Substitutions in a minibinder against a SnoaL-like protein

The target is a SnoaL-like domain-containing protein from Actinomycetes.

Target sequence: MDTWLVRLASAREPGVMATWWITLTAVLSTLLGPGDTHAACRTLGALDVRRAEAFAGATSAPLRKVYVDERAAEPDRALVRDYRGRGMRLVGMSMVRTSCEAAAERPGRVRLQVVETLGPTWAVDRTGQATALPKDRPTRRVVTLVEVRDGWRVARVR

Starting binder sequence: MSRRDRDVKRIIRALRRRFEIDEEELRRIEREALEWLRRNPDASARDYFRGPDPDVFVAYALIAHLVFRDLDD

Folding the sequences together gives this model.
Amino acid sequence: MDTWLVRLASAREPGVMATWWITLTAVLSTLLGPGDTHAACRTLGALDVRRAEAFAGATSAPLRKVYVDERAAEPDRALVRDYRGRGMRLVGMSMVRTSCEAAAERPGRVRLQVVETLGPTWAVDRTGQATALPKDRPTRRVVTLVEVRDGWRVARVR
Amino acid sequence: MSRRDRDVKRIIRALRRRFEIDEEELRRIEREALEWLRRNPDASARDYFRGPDPDVFVAYALIAHLVFRDLDD
């Protein structure tokens, strides 16, 4: 895709011209970029970090910044509650994505098609004993993000 | 076959489809769940998979997380 970037980098004064071309290239790549580099995919990654904090701390408070409302958050809130009630928490949780593409987009709403796995994750009890979760297989999902007053939130996962 | 037995089989199929778990272990979990349900006639399949056994609880928590997100349309 980015053959255009290579041509621009041939300027005579690499310090100034290279900086200018890199800046212009970055703007153009954002406008013309492939689906895997879409800004909403990076936003989803940031929300995944917040989600992982809820499970690592065995507390649902971070989920208020992940989901658009209580209904959307409830499956995760229930899981966090179950782990907390048993004195357990999940550590190392990450969502690994092999693809992430915008399938539909409009102001304040993006639908993403993803292929994702839960990365290596451990359940840790009160004594500090850790049990590895089974290895996850890749799963295709559709994630809808909506913009709210202070950022983006997950509205739906299918 | 009862509704509860069908629910156990559905959960086992979801585990097999989603995770790399040995078939022997899946069959053991299925047998234990069905035997437990016989001893607990008022219980649901969900009650077994939310039980105190850490391996079953861990698998159930993953199923509940993933299945509910798959089933919510």

Every structure and outcome here is computed, and none is measured.

The first design puts Arg16→Ala and Arg50→Phe into the starting binder, and it is predicted to bind less well. Arg16 had hydrogen-bonded through its backbone to target Arg137, and Arg50 had formed a salt bridge with target Asp82. Phenylalanine cannot replace that charge pairing, which may matter, but the variant cannot be placed reliably enough to tell.

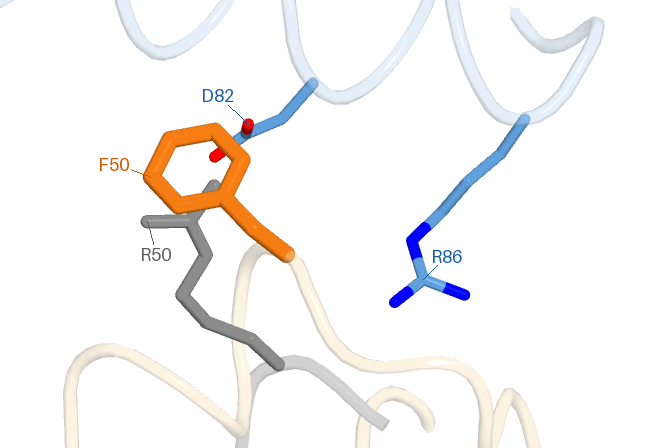
Arg50→Phe laid onto the earlier pose near target Asp82 and Arg86, with the old side chain gray, the new one orange and target residues blue. In every panel, a dashed line is a polar contact in that particular model; the text goes by what most predictions agree on, which may be fewer bonds.

Carrying Asp55→Tyr and Phe68→Arg, the binder has a predicted interaction that about matches the starting design's. The aspartate in helix 4 only grazed target Thr131, whereas the tyrosine rests against Thr131 and Pro134 in a shifted pose. Neither residue at 68 holds a contact. The extra packing brings no net gain, so the starting design remains the current lead.

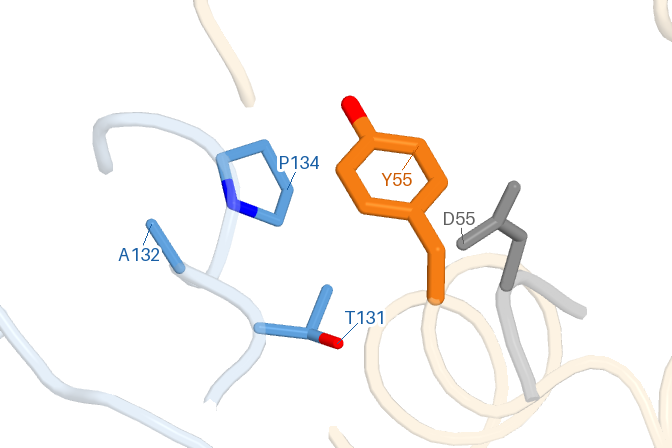
Asp55→Tyr beside target Thr131, Ala132 and Pro134.

The Arg16→Gln, His65→Ile design is predicted to bind less avidly than the current lead. It alters both the residue whose backbone bonds to target Arg137 and a loop histidine lying against target Leu79. Isoleucine might seem a natural partner for leucine, but no dependable pose emerges.

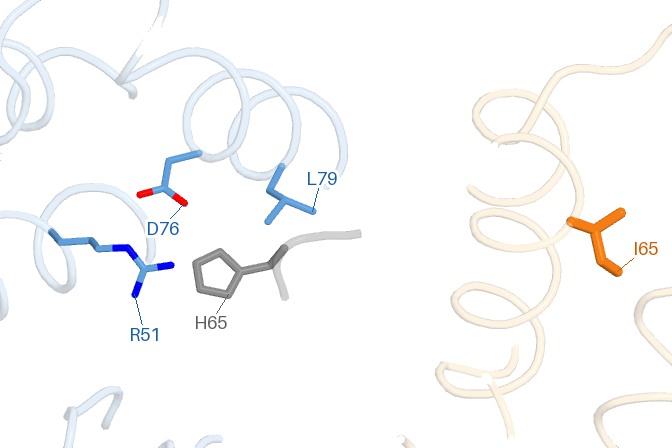
His65→Ile laid onto the earlier pose near target Arg51, Asp76 and Leu79.

With Ala61→Phe and Ile63→Pro, predicted affinity goes sharply up. Ala61, in helix 4, reached only target Tyr83, while the phenylalanine spans Leu79, Asp82 and Tyr83. Ile63 had no lasting contact, but the proline meets target Pro134. The binder also shifts, bringing its Val58 against target Met88 and Thr131 and its Tyr60 against Pro134. A ring covering more of the target helix and a stiffer loop could both contribute. This becomes the current lead.

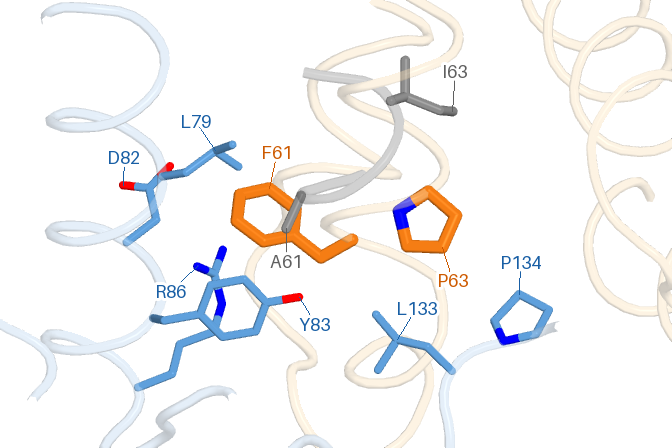
Ala61→Phe and Ile63→Pro with target Leu79, Asp82, Tyr83 and Pro134.

With Arg18→Tyr and Leu66→Phe, modelled affinity sinks below the current lead's. At the end of helix 1, the tyrosine keeps the backbone bond to target Arg137 and lies on Thr139, but gives up arginine's salt bridge to Asp136 and hydrogen bond to Thr139. Phe66 settles on target Arg141, which the leucine only brushed. The pose moves, and binder Ile21, Phe61 and Leu62 each lose a contact, perhaps outweighing the new packing.

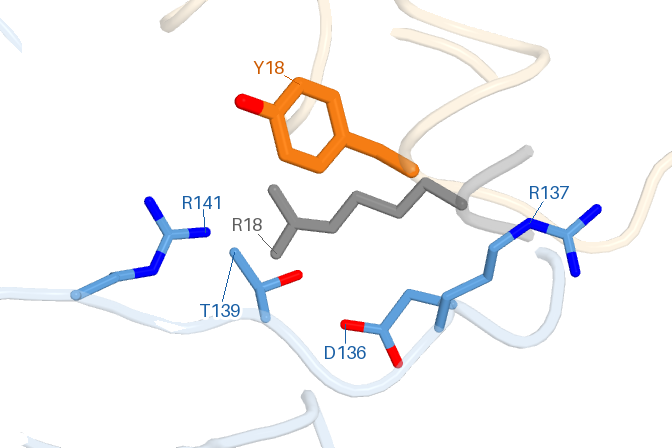
Arg18→Tyr among target Asp136, Arg137, Thr139 and Arg141.

The Phe19→Tyr, Gly51→His, Phe61→His design is predicted to bind far worse. Tyr19 preserves the phenylalanine's contacts with target Pro134, Asp136 and Arg137. However, His51 loses the glycine's backbone bond to target Arg86, and His61 lets go of Leu79, Asp82 and Tyr83. Those losses are the likelier causes, with a smaller, more polar ring apparently a poor substitute at 61.

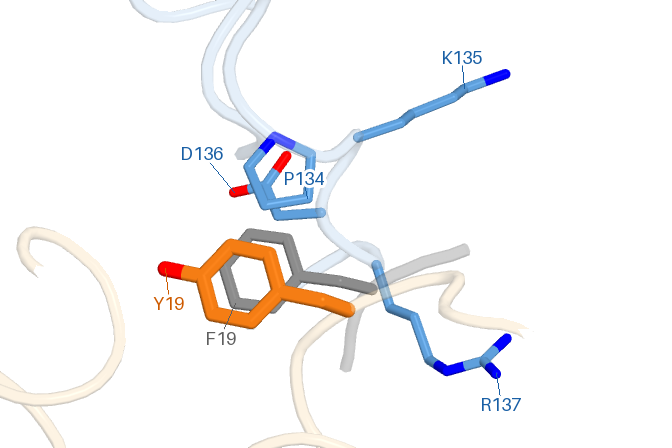
Phe19→Tyr against target Pro134, Lys135, Asp136 and Arg137.

Carrying Ala59→Ile and Pro63→Ile, the binder forms a much weaker predicted interaction. Ala59 sat just at the edge of target Thr131 to Pro134, and Pro63 lay on Pro134. Crowding at 59 or a looser loop at 63 could be responsible, but the model finds no convincing placement.

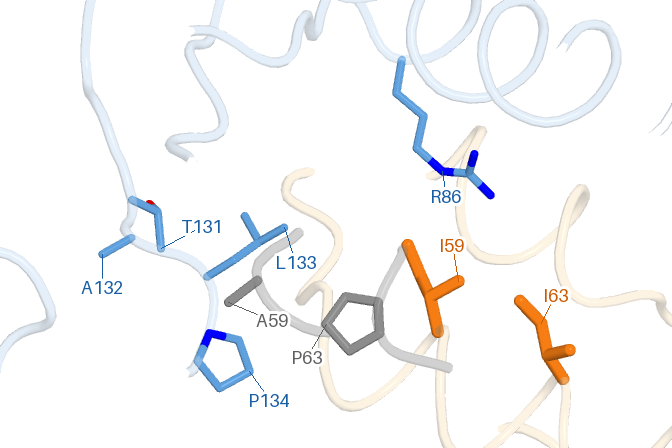
Ala59→Ile and Pro63→Ile laid onto the earlier pose near target Thr131, Leu133 and Pro134.

The Arg18→Gln, His65→Tyr design is expected to bind less avidly than the current lead. Glutamine hydrogen-bonds to target Asp136, Arg137 and Thr139, and Tyr65 lies on target Leu79 as the histidine did. Trading the Asp136 salt bridge for a neutral bond may cost something in this pose, though the tyrosine could also be responsible.

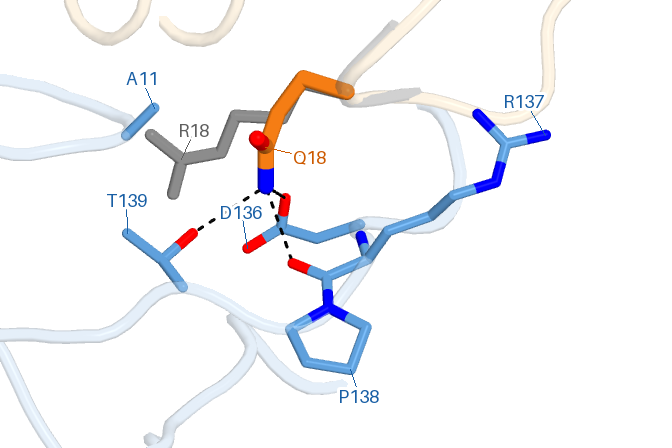
Arg18→Gln near target Asp136, Arg137 and Thr139, with the old binder laid onto the new pose.

For Arg18→His, Phe19→His and Glu20→Gln together, predicted affinity is steeply down. These consecutive residues had gripped the target loop from Pro134 to Arg137 with backbone hydrogen bonds, packing and the salt bridge. With the whole stretch changed, the binder has no trustworthy pose.

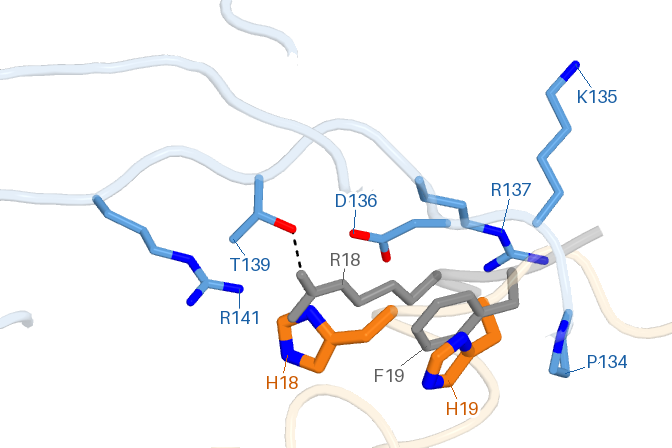
Arg18→His and Phe19→His beside target Pro134, Asp136, Arg137 and Thr139.

With Phe19→Ile and Glu20→Met, computed affinity falls far below the current lead's. Met20 retains the glutamate's contacts with target Lys135 and Arg137. Ile19 still touches Pro134 but loses Asp136 and the backbone bond to Arg137, and binder Arg17, Ile21 and Val58 shed contacts as the pose shifts. This suggests that a large, flat ring at 19 helps seat the segment.

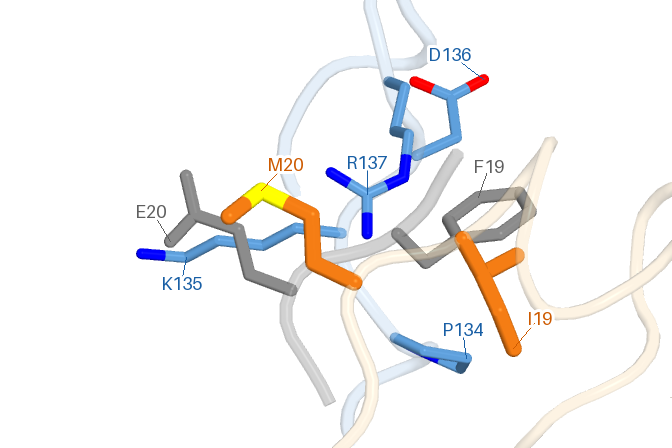
Phe19→Ile and Glu20→Met along target Pro134 to Arg137.

The Arg50→Ala, Tyr60→Glu design is predicted to bind much less well. In the current lead, Arg50 bonds through its backbone to target Arg86, and Tyr60 lies on target Pro134. The pair removes a positive charge and adds a negative one, but without a reliable pose the cause stays open.

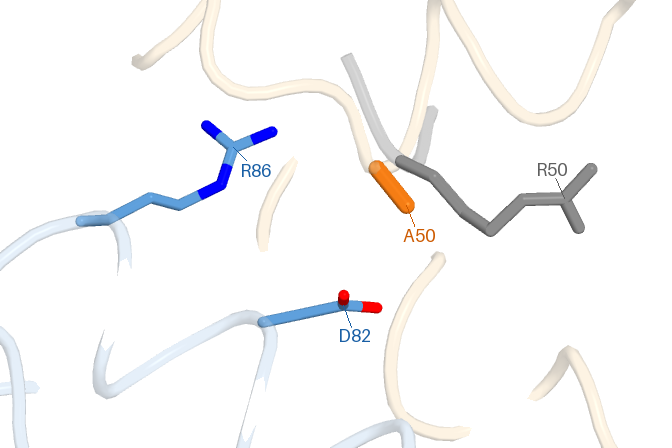
Arg50→Ala near target Asp82 and Arg86.

Carrying Leu62→Ser and Leu66→Phe, the binder forms a stronger predicted interaction and becomes the current lead. Serine gives up the leucine's hold on target Tyr83 and Leu133, while Phe66 now rests on target Pro75 and Asp76. In the shifted pose, binder Pro52, Pro54 and Val58 gain contacts with target Arg86, Thr131 and Leu133, respectively. Arg18 loses its salt bridge, and Val58 and Tyr60 leave target Met88 and Pro134. Phe66 also appeared in a design predicted to be weaker, so the smaller residue at 62 may be what permits this seating.

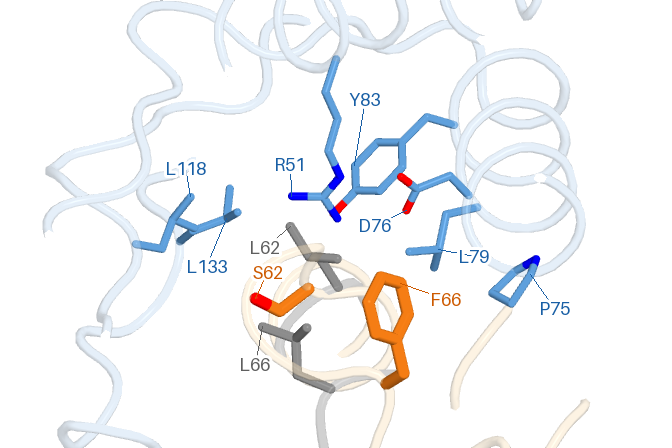
Leu62→Ser and Leu66→Phe with target Pro75, Asp76, Tyr83 and Leu133.

The Pro52→Arg, Ala64→Gly design is expected to bind far less avidly. Arg52 keeps the backbone bond to target Arg86, though neighboring Gly51 loses its own. Gly64 lacks the methyl group that sat against target Leu118 and Asp136. Both substitutions make loops more flexible, which may outweigh the new contacts of binder Pro54 and Phe57 with target Met88.

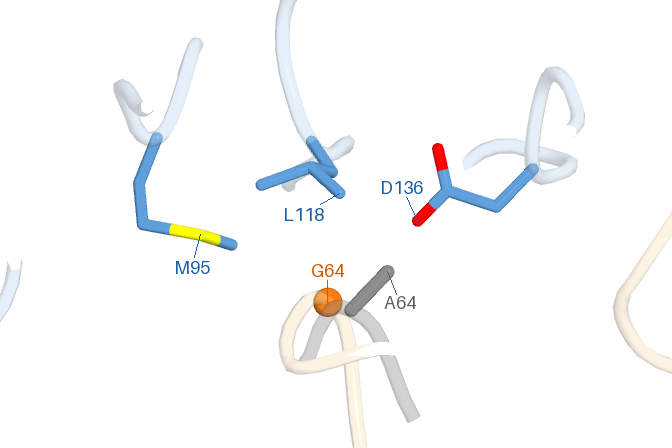
Ala64→Gly near target Met95, Leu118 and Asp136.

With Arg18→Tyr, Asp55→Glu and Arg69→Gln, predicted affinity is up, giving a new current lead. Tyr18 keeps the backbone bond to target Arg137, lies on Thr139 and removes a positive charge near Arg141, which binder His65 now hydrogen-bonds. Glu55 still only skims target Thr131, and Gln69 still meets Pro75. Unlike in the earlier Tyr18 design, there is no salt bridge left to sacrifice, which may explain the different result.

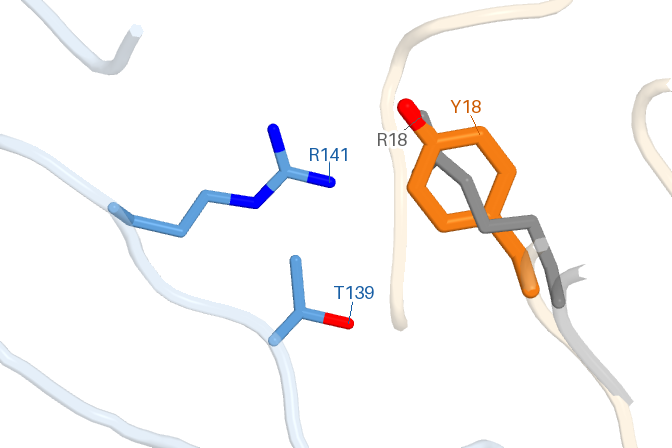
Arg18→Tyr beside target Thr139 and Arg141.

With Ala33→Gly and Tyr60→Ala, modelled affinity rises again, and this design becomes the current lead. Neither position, in helices 2 and 4, engages the target steadily before or after. Binder Ala64 gains a backbone hydrogen bond to target Arg141, so the effect is presumably indirect, and the contacts do not show how it arises.

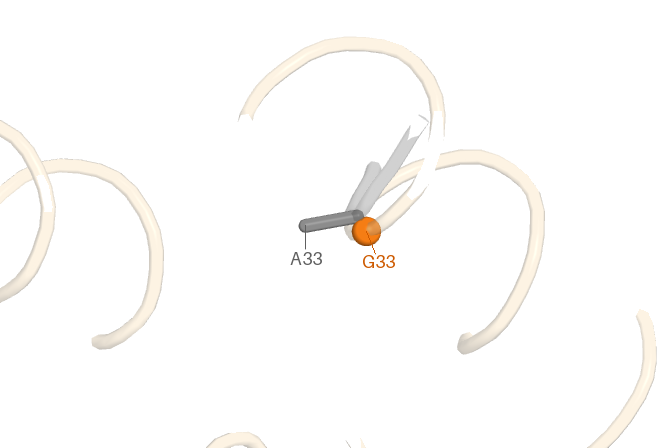
Ala33→Gly, with no target residue close enough to draw.

The Tyr18→Arg, Pro54→Gly, Gln69→Ser design is predicted to bind less well. Position 18 keeps its backbone bond to target Arg137, but Gly54 loses the proline's packing on Thr131, and Ser69 drops a faint contact with Pro75. Binder Phe57, Phe61 and His65 also lose contacts with target Met88, Tyr83 and Thr139, respectively, perhaps because helix 4 is less firmly set without its proline.

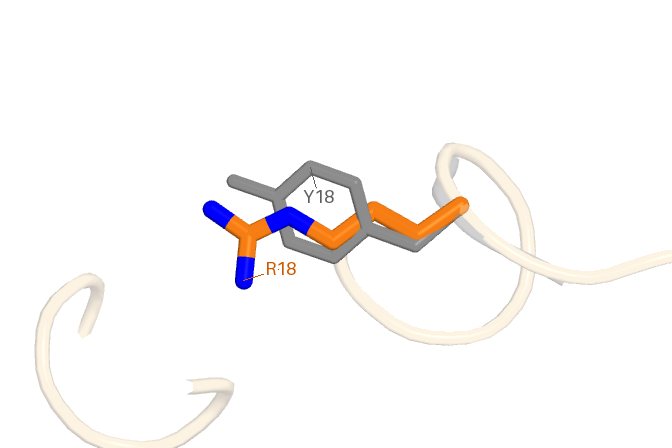
Tyr18→Arg, with no target residue close enough to draw.

Carrying Glu20→Lys and Phe61→Val, the binder has a far weaker predicted interaction and no settled pose. Glu20 lay against target Lys135 and Arg137, where a lysine could be repelled. Valine is probably too short to cover target Leu79, Asp82 and Tyr83 as Phe61 did. Either change could account for the drop.

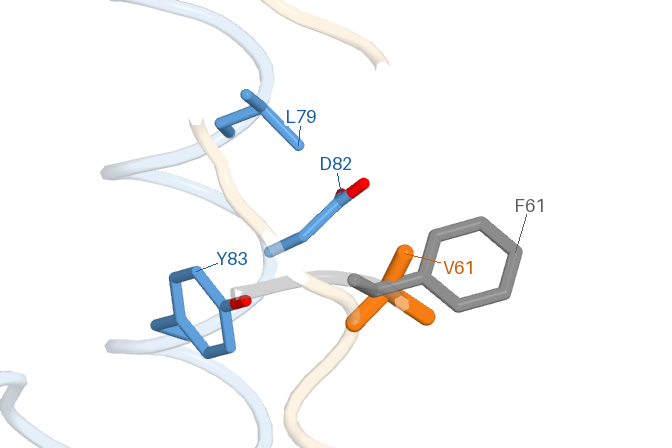
Phe61→Val beside target Leu79, Asp82 and Tyr83.

The Phe57→Asp, His65→Arg design is expected to bind much less avidly. Phe57 covered target Asp82, Tyr83, Arg86 and Met88, and His65 hydrogen-bonded to target Asp136, Thr139 and Arg141. The substitutions could put an acid near Asp82 and a positive charge near Arg141, though the placement is too uncertain to confirm either repulsion.

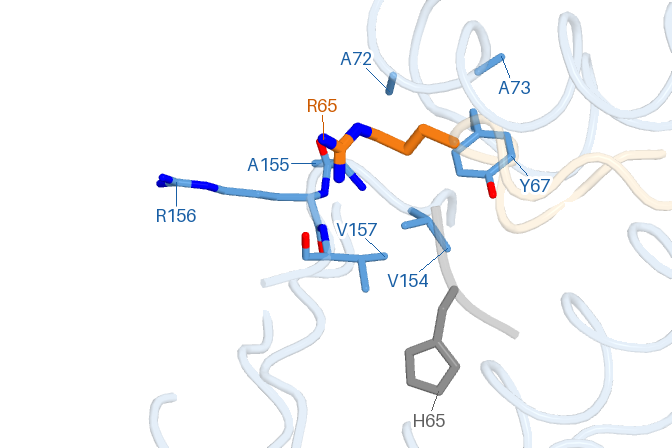
His65→Arg laid onto the earlier pose, with target Tyr67, Ala72, Arg156 and Val157 among the residues drawn.

For Arg16→Gly, Ala59→Leu and Ser62→Ile, predicted affinity is sharply down. Gly16 keeps the backbone bond to target Arg137. Leu59 loses the alanine's contact with Pro134, and Ile62, like the serine, only brushes Leu79 and Tyr83. Binder Phe66 picks up target Arg141, but Pro54, Phe61 and Pro63 each lose a contact, suggesting that the added bulk disturbs the seating of helix 4.

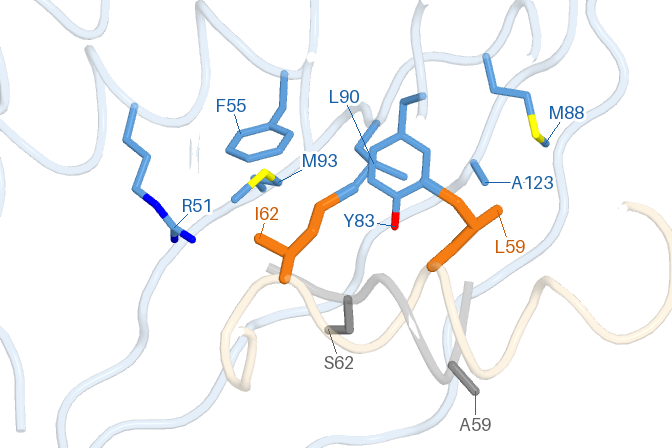
Ser62→Ile and Ala59→Leu with target Arg51, Phe55, Tyr83 and Met88 among the residues drawn.

The best design overall is therefore the one that adds Ala33→Gly and Tyr60→Ala. It also carries Arg18→Tyr, Asp55→Glu, Ala61→Phe, Leu62→Ser, Ile63→Pro, Leu66→Phe and Arg69→Gln, and is predicted to bind far better than the start, with a confidently modelled interface.

Final binder sequence: MSRRDRDVKRIIRALRRYFEIDEEELRRIEREGLEWLRRNPDASARDYFRGPDPEVFVAAFSPAHFVFQDLDD

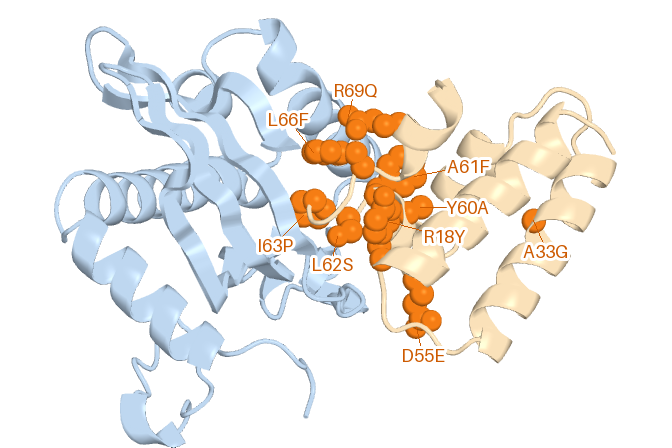
The final complex, with the target pale blue, the binder pale orange and side chains that differ from the start shown as orange spheres.

The predictions favor a binder that holds both the target's Pro134 to Arg137 loop and its Pro75 to Arg86 helical face. Binder residues 16 to 21 take the loop largely through backbone hydrogen bonds, with an aromatic ring at 19. Tyrosine suits position 18 once arginine's salt bridge is gone. On the helical face, the preference is for phenylalanines at 57, 61 and 66, with Arg50 pairing with target Asp82 and the backbone of binder residues 50 to 52 bonding to target Arg86.

Between these surfaces, the models favor compact residues: Pro54 and Val58 on target Thr131, alanine at 59 and 64, serine at 62, and Pro63 against target Phe55, Leu90, Met93, Leu118 and Leu133. His65 supplies hydrogen bonds to target Asp136, Thr139 and Arg141. The predictions argue against bulk at 59 or 62, small or polar replacements for the interface phenylalanines, loss of the prolines, and positive charge beside target Lys135, Arg137 or Arg141. Because every design changed several residues at once, these preferences are inferences from combinations.